# Side-chain changes in a minibinder against a Sphingomonas DUF3168 protein

The starting design is a 69-residue minibinder that lays two helices against a DUF3168 domain-containing protein from Sphingomonas, covering an alanine-rich target helix and the strand and loops beside it.

Target: MTAARWQIIAAAEARLAAIAGIACIEINPSGDPDAYPALGLHDRGHRVIEGEAGATRYVLTLMVDGFVQGEGVDGATLSALYADVVTALVTETPFEELPGAVENVDEVDTDVEIAELASERRLGFATSFEIQFSTPRGDPSRFA

Starting design: SPNLPEVAFLLWRWAERNGLPKSVKYDMARAVADASDDLTVSVDDDGTYQVRITVEGVTYDVTLRPEDR

Structure prediction before any mutation:
Amino acid sequence: MTAARWQIIAAAEARLAAIAGIACIEINPSGDPDAYPALGLHDRGHRVIEGEAGATRYVLTLMVDGFVQGEGVDGATLSALYADVVTALVTETPFEELPGAVENVDEVDTDVEIAELASERRLGFATSFEIQFSTPRGDPSRFA
Amino acid sequence: SPNLPEVAFLLWRWAERNGLPKSVKYDMARAVADASDDLTVSVDDDGTYQVRITVEGVTYDVTLRPEDR
């Protein structure tokens, strides 16, 4: 049985994969991307917050990093990729493809970096999202 | 009427389980997101989706059940 938190992660991956022009996306990548533009979707864990009786309420933290590299890339190129990520994940109805209700999605913060890879410049961002959802107490495989 | 966000998610999971090339998986995801003319979706009486989708010149006929997440 698939955990509710993993269903959220998989749904986020599917949304990001639909962004036009993405050459590579991975969950919890361990190395440099194989191709650019690239996205990484990182599980940063969750915390339990106060919920109603009979349910456990969670805040899942996902971090998305995005990278562009090559001739002509600049801050505007990177910002456009960032905007596509936020647009894909922060929708008016949170994760409506899932059978429960994701209660909320918040963009939290963004870091920007410039890295030299061999002789070419790579630009990247890392944006964190907080995703609130609930499960029945003791049943993390279903949404409440 | 089909829930296209759910179809997109189920199709992505199906493509992953069937080991489709990355380019095909990405094109499928984009086709559903864009409501492409190459996509046909219907819903059976029991809530099962019947999906026909053409990407990269290949047509796939896929049965998607919500319980298959």

On binder helix 1, Pro5 and Phe9 meet the target loop around Glu97, while Phe9 and Trp12 cover the target helix from Ala10 to Ala17. On binder helix 2, Tyr26 hydrogen-bonds to the backbone of target Ile25, and Ala29 and Arg30 sit by target Ala18.

All structures and outcomes here are computed rather than measured, and each shift in binding reflects how a predicted interface is rated. Every variant changes the template, meaning the best binder so far.

## 1. Glu6→Arg

Binder Glu6, on helix 1, only grazes target Glu97. Relative to the template, Glu6→Arg makes the predicted interaction with the target weaker. The variant has no reliable placement, so it is unclear why a positive charge near a glutamate fails to help.

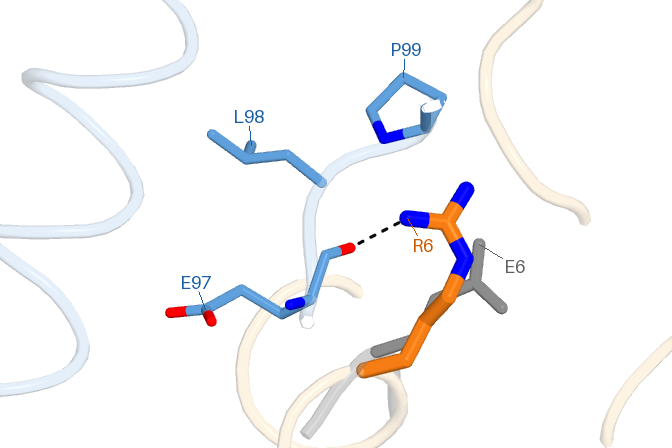
Glu6→Arg near target Glu97, Leu98 and Pro99, with the old side chain gray, the new one orange and target residues blue. Only one of the repeated predictions is pictured each time, with dashes for its possible hydrogen bonds; some don't hold up in repeat predictions, and the text doesn't count them.

## 2. Phe9→Met and Arg30→Asn

Binder Phe9 rests against target Ala10, Ala11, Glu97 and Leu98. Binder Arg30 contacts target Ala18 and Ala20 and hydrogen-bonds to the Ile22 backbone. The computed outcome of substituting Met and Asn is a greatly destabilized complex. No dependable pose emerges. Asparagine may be too short to reach that backbone, but either change could be responsible.

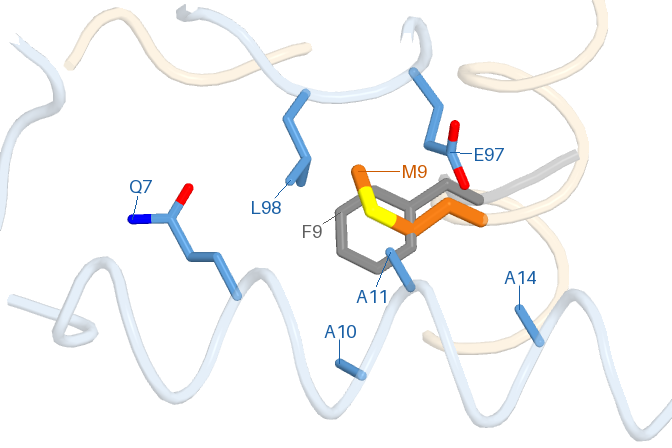
Phe9→Met among target Ala10, Ala11, Glu97 and Leu98.

## 3. Glu6→Asp

This change shortens binder Glu6, at the fringe of target Glu97, while keeping its charge. According to the prediction, it makes the binder much worse at holding the target. The binding geometry is uncertain. Since both Arg and Asp lose here, charge alone is an unlikely explanation, and aspartate's poor helix propensity may add to its cost.

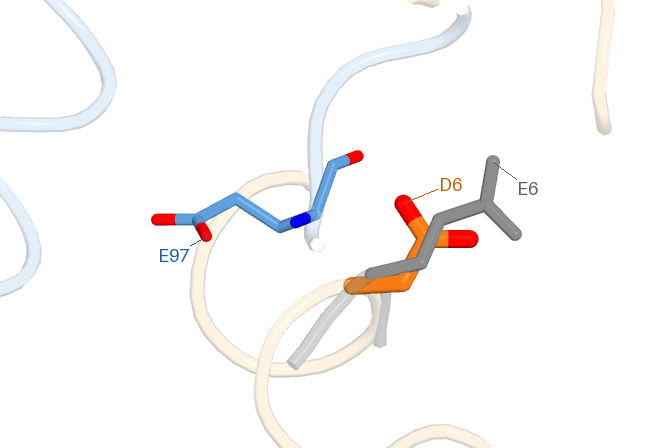
Glu6→Asp beside target Glu97.

## 4. Phe9→Met and Arg30→Phe

Methionine again replaces binder Phe9 between target Ala10 and Leu98, while phenylalanine replaces the arginine bonded to target Ile22. The predicted outcome is a large loss of binding. The variant cannot be placed with confidence. A phenyl ring cannot supply arginine's hydrogen bond, although Met9, shared with variant 2, may also contribute.

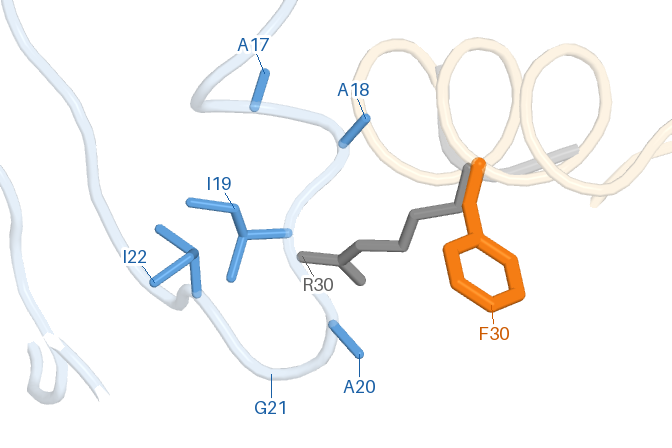
Arg30→Phe, overlaid on the earlier design's pose, beside target Ala17 through Ile22.

## 5. Ala29→Phe and Ala33→Gly

On helix 2, binder Ala29 lies against target Ala17 and Ala18, and binder Ala33 just brushes the latter. In the model, the pair of changes seems to diminish affinity sharply. No trustworthy arrangement is found. Phenylalanine may crowd a tight junction, and glycine may loosen the helix.

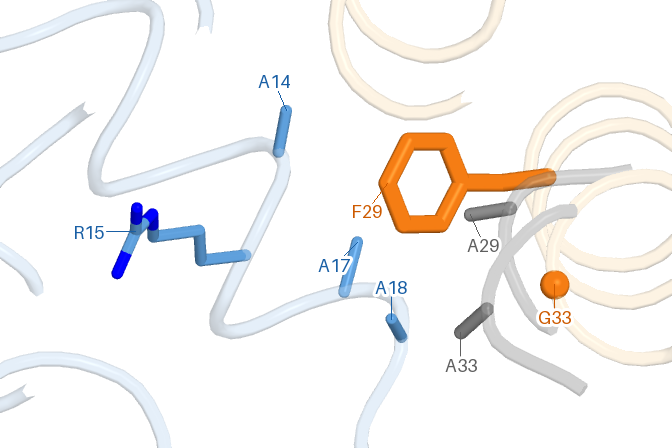
Ala29→Phe and Ala33→Gly opposite target Ala14, Arg15, Ala17 and Ala18.

## 6. Arg13→Val

Binder Arg13, on helix 1, leans on target Ala10. Should Arg13→Val be adopted, the target is expected to be held more tightly. Valine makes no persistent target contact, so the contacts do not explain the gain, though shedding a long, flexible side chain may help. Val13 enters the template.

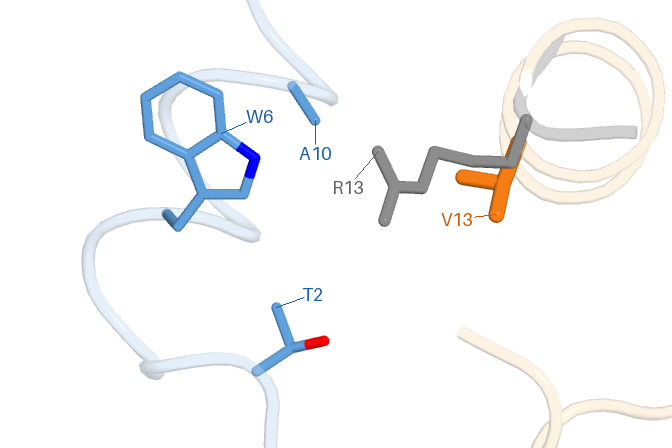
Arg13→Val near target Thr2, Trp6 and Ala10.

## 7. Pro5→Asp and Trp12→Tyr

Binder Pro5 sits against target Glu96 and Glu97. Binder Trp12 hydrogen-bonds to target Glu13 and covers Ala14 and Ala17. Relative to the template, the two changes make the predicted interaction weaker. Tyrosine keeps tryptophan's contacts, whereas aspartate brings negative charge close to target Glu96. Among other shifts, binder Glu16 approaches target Glu13, and binder Arg30 loses a backbone bond to target Ala17. Charge repulsion is a plausible cause.

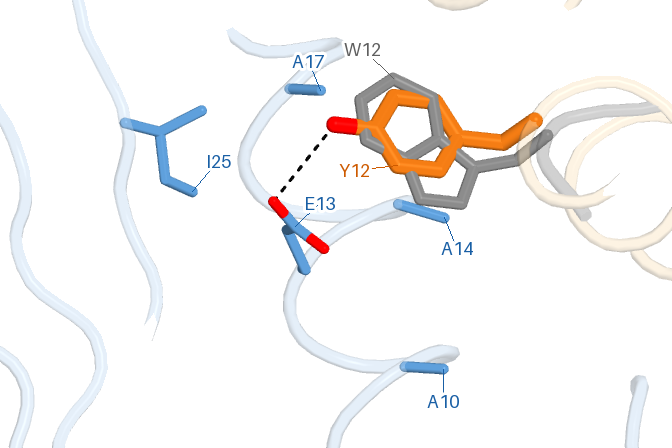
Trp12→Tyr over target Glu13, Ala14 and Ala17.

## 8. Arg17→Thr and Arg30→Phe

Binder Arg17, on helix 1, skims target Thr2, while binder Arg30 bonds to the backbone of target Ala17 and Ile22. The computed outcome of replacing both is a strongly destabilized complex. Threonine finds no lasting partner, phenylalanine merely rests on target Ala20, and binder Arg69 leaves target Leu98. The missing backbone bonds are the likeliest cost.

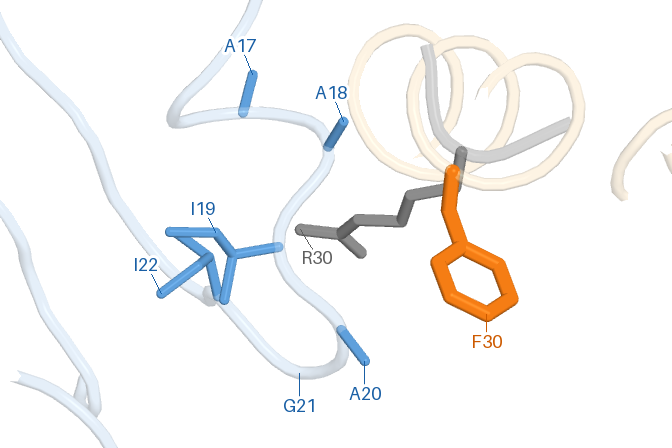
Arg30→Phe beside target Ala17, Ala18, Ala20 and Ile22.

## 9. Trp12→Tyr and Val58→Arg

Binder Trp12 spans target Glu13, Ala14 and Ala17, while binder Val58, on strand 3, makes no regular target contact. According to the prediction, these changes make the binder better at holding the target. Tyrosine preserves both the packing and the hydrogen bond, and arginine gains no partner, so the contacts leave the improvement unexplained. The result does point toward Asp5 as the liability in variant 7. Both changes are carried forward.

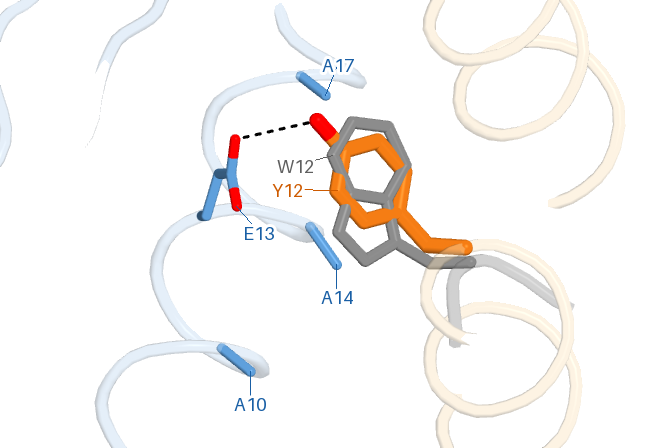
Trp12→Tyr with target Ala10, Glu13, Ala14 and Ala17.

## 10. Phe9→Leu

Binder Phe9 bridges target Ala10 and Ala11 on the helix and Glu97 and Leu98 on the loop. The predicted outcome of Phe9→Leu is a gain in binding. Leucine touches the same residues, so the benefit may lie in an easier fit to this largely nonpolar patch, or in leucine's preference for helices. Leu9 joins the template.

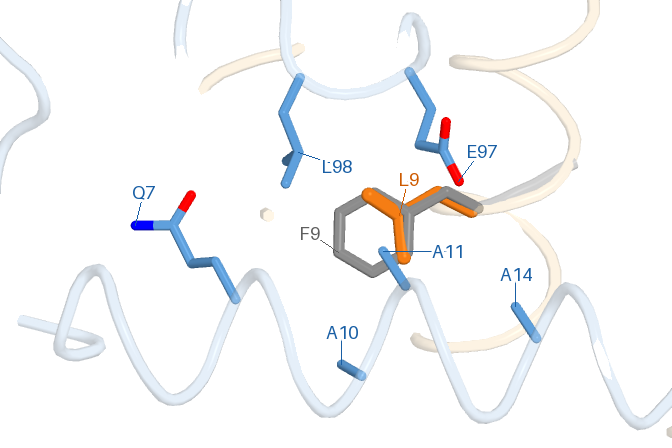
Phe9→Leu among target Ala10, Ala11, Glu97 and Leu98.

## 11. Pro5→Asn

Binder Pro5, early in helix 1, abuts target Glu96 and Glu97. Pro5→Asn seems to diminish modelled affinity. Asparagine keeps both contacts and adds a hydrogen bond to target Glu96, while binder Tyr26 and Arg69 gain contacts too. These additions do not explain a loss, but proline's rigidity may be worth more than an extra polar bond.

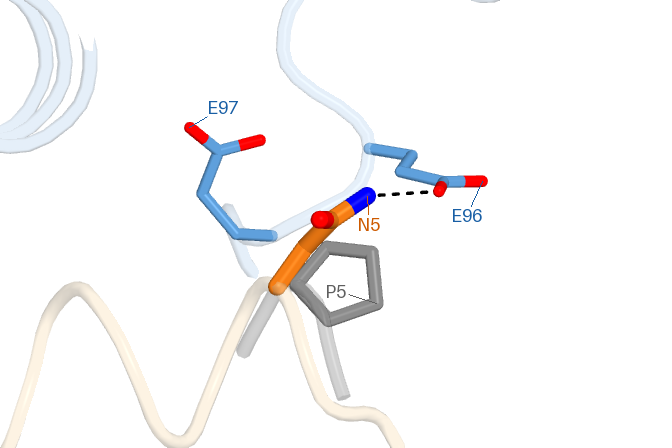
Pro5→Asn against target Glu96 and Glu97.

## 12. Leu9→Ser and Arg30→His

Binder Leu9 occupies the patch around target Ala10 and Leu98, and binder Arg30 bonds to the backbone of target Ile19 and Ile22. Should both changes be adopted, the target is expected to be held far more weakly. No reliable pose results. Serine probably gives up nonpolar packing, and histidine lacks arginine's reach, but their effects cannot be separated.

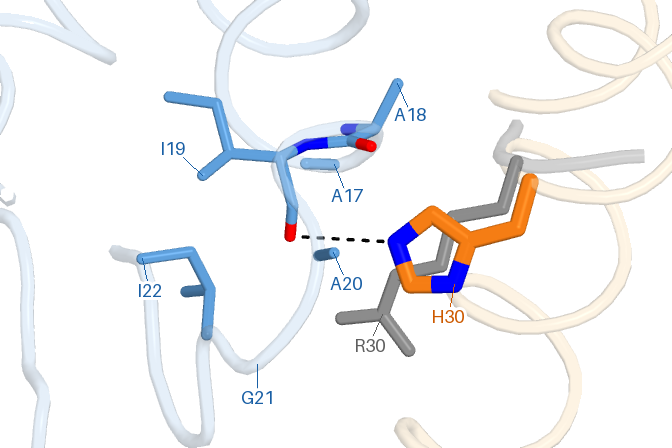
Arg30→His beside target Ala18, Ile19 and Ile22.

## 13. Pro5→Asn and Asp34→Arg

Binder Pro5 contacts target Glu96 and Glu97, whereas binder Asp34, on helix 2, has no consistent target partner. Relative to the template, this pair makes the predicted interaction weaker. Asparagine again bonds to target Glu96, and arginine stays unengaged. The resemblance to variant 11 suggests that losing proline is the cost.

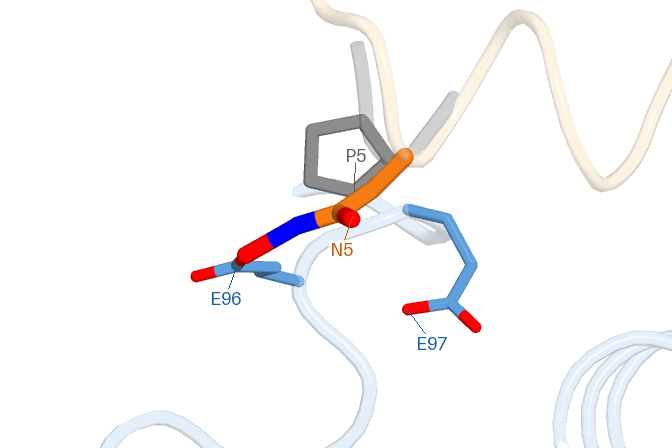
Pro5→Asn next to target Glu96 and Glu97.

## 14. Pro5→Trp

A large aromatic side chain replaces binder Pro5 beside target Glu96 and Glu97. The computed outcome is a destabilized complex. Tryptophan retains both neighbors, hydrogen-bonds to target Glu96 and reaches target Arg15. Variants with acidic, polar and aromatic residues here all lose, consistent with proline shaping the start of the helix.

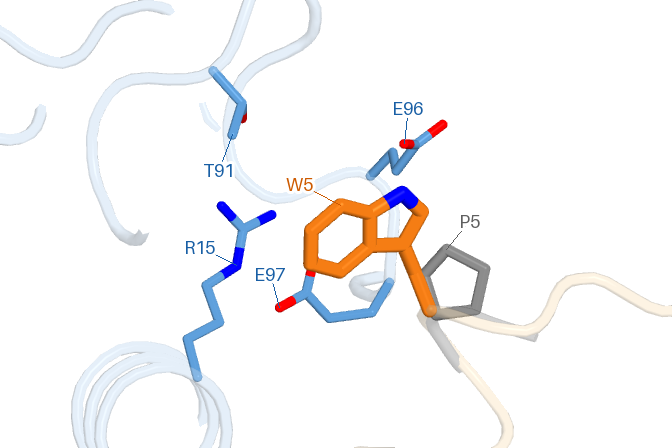
Pro5→Trp with target Arg15, Thr91, Glu96 and Glu97.

## 15. Ala8→Met and Asp34→Arg

Neither binder Ala8, on helix 1, nor binder Asp34 keeps contact with the target. According to the prediction, changing them makes the binder better at holding the target. Methionine now lies across target Ala14, Arg15 and Ala18, while arginine still has no partner. Covering surface beyond alanine's reach is the probable benefit, although Met8 is not tested alone. Both changes enter the template.

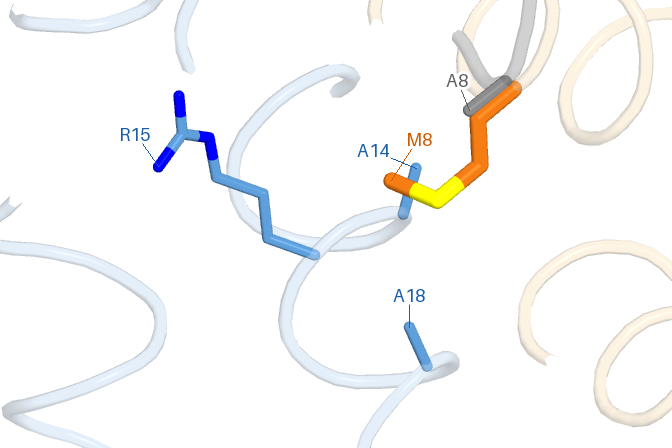
Ala8→Met facing target Ala14, Arg15 and Ala18.

## 16. Glu16→Lys

Binder Glu16, on helix 1, has no sustained target contact in the current template. The predicted outcome of Glu16→Lys is no real change in binding. Lysine forms a salt bridge with target Glu13, but the cost of desolvating and ordering the pair may cancel its benefit. The template keeps Glu16.

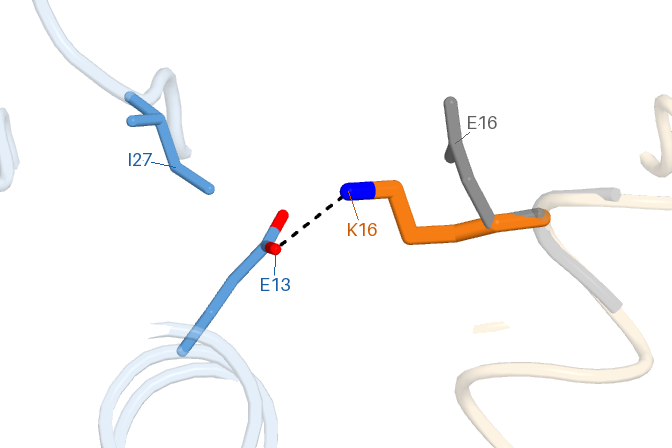
Glu16→Lys near target Glu13 and Ile27.

## 17. Glu6→Ile and Arg30→Leu

Binder Glu6 now rests on target Glu97, and binder Arg30 bonds to the backbone of target Ala17, Ile19 and Ile22. Together the changes seem to diminish computed affinity greatly. Isoleucine still touches target Glu97, though binder Pro5 no longer does. Leucine contacts only target Ala20, without hydrogen bonds, which echoes variant 8 and probably accounts for much of the loss.

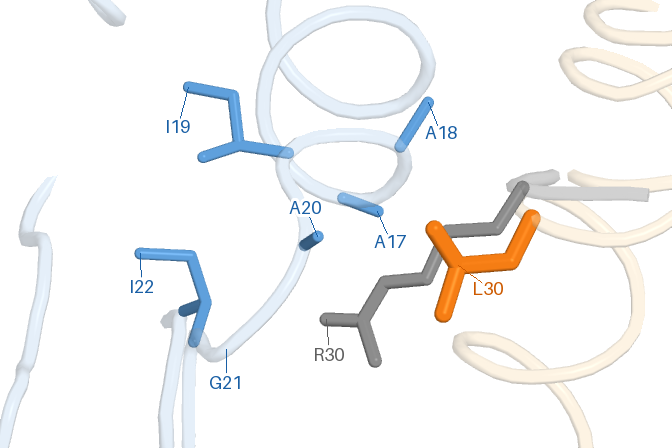
Arg30→Leu beside target Ala17, Ile19, Ala20 and Ile22.

## 18. Leu9→Ile and Arg30→Lys

These changes keep the nonpolar character of binder Leu9, between target Ala10 and Leu98, and the charge of binder Arg30, at the target backbone around Ile19. Should they be adopted, the target is predicted to be held much more weakly. The pose is uncertain. Lysine lacks arginine's broad array of hydrogen-bond donors, and β-branched isoleucine may fit poorly; either could matter.

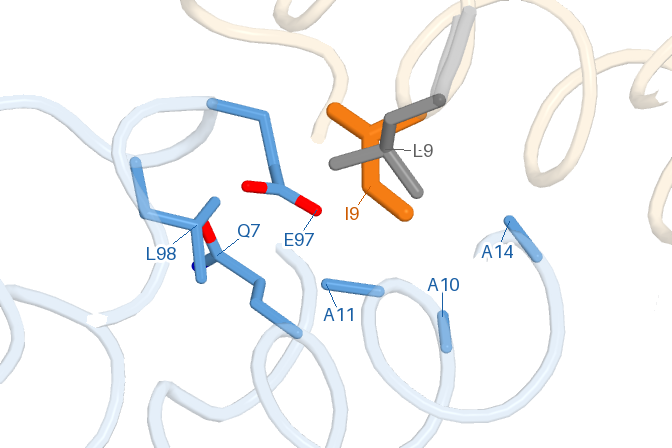
Leu9→Ile among target Ala10, Ala11, Glu97 and Leu98.

## 19. Ala35→Lys

Binder Ala35 lies in a loop and has no stable target contact. Relative to the template, Ala35→Lys makes the predicted interaction neither stronger nor weaker. Lysine also stays clear of the target, which presumably explains the lack of effect. The template keeps Ala35.

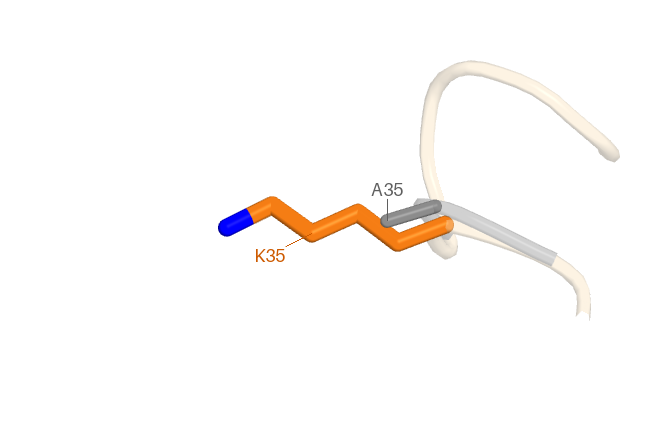
Ala35→Lys, with no target residue close enough to draw.

## The resulting design and what the target wants

The best design carries Ala8→Met, Phe9→Leu, Trp12→Tyr, Arg13→Val, Asp34→Arg and Val58→Arg. Its predicted binding is far better than that of the starting design, and its interface is modelled with confidence.

Final design: SPNLPEVMLLLYVWAERNGLPKSVKYDMARAVARASDDLTVSVDDDGTYQVRITVEGRTYDVTLRPEDR

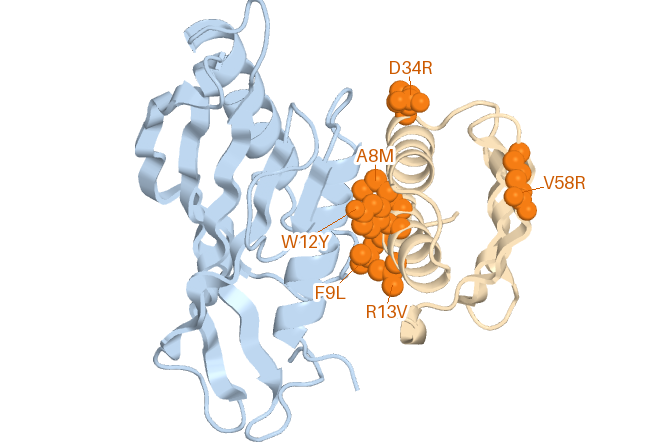
The whole final complex, with the target pale blue, the binder pale orange and side chains that differ from the start as orange spheres.

The predictions favor nonpolar cover over the target's alanine-rich helix. On the binder, this means leucine at position 9, probably methionine at 8, and an aromatic residue at 12 that can hydrogen-bond to target Glu13. Position 29 probably needs to stay small, and valine is preferred to arginine at 13.

They also favor anchors around that patch. Binder Arg30 hydrogen-bonds to the backbone of target Ala17, Ile19 and Ile22, where the helix gives way to a loop. Every variant lacking it fares far worse, although each carries a second change. Binder Pro5 suits the acidic target loop at Glu96 and Glu97, and glutamate is preferred to Arg or Asp at binder position 6. Binder Tyr26, bonded to the backbone of target Ile25, and binder Lys22, paired with target Glu26, are part of the modelled interface but remain untested.

The predictions argue against replacing Arg30 or Pro5, even with residues that keep the charge or add contacts. An added hydrogen bond or salt bridge to the target's glutamates brings no predicted gain in these variants.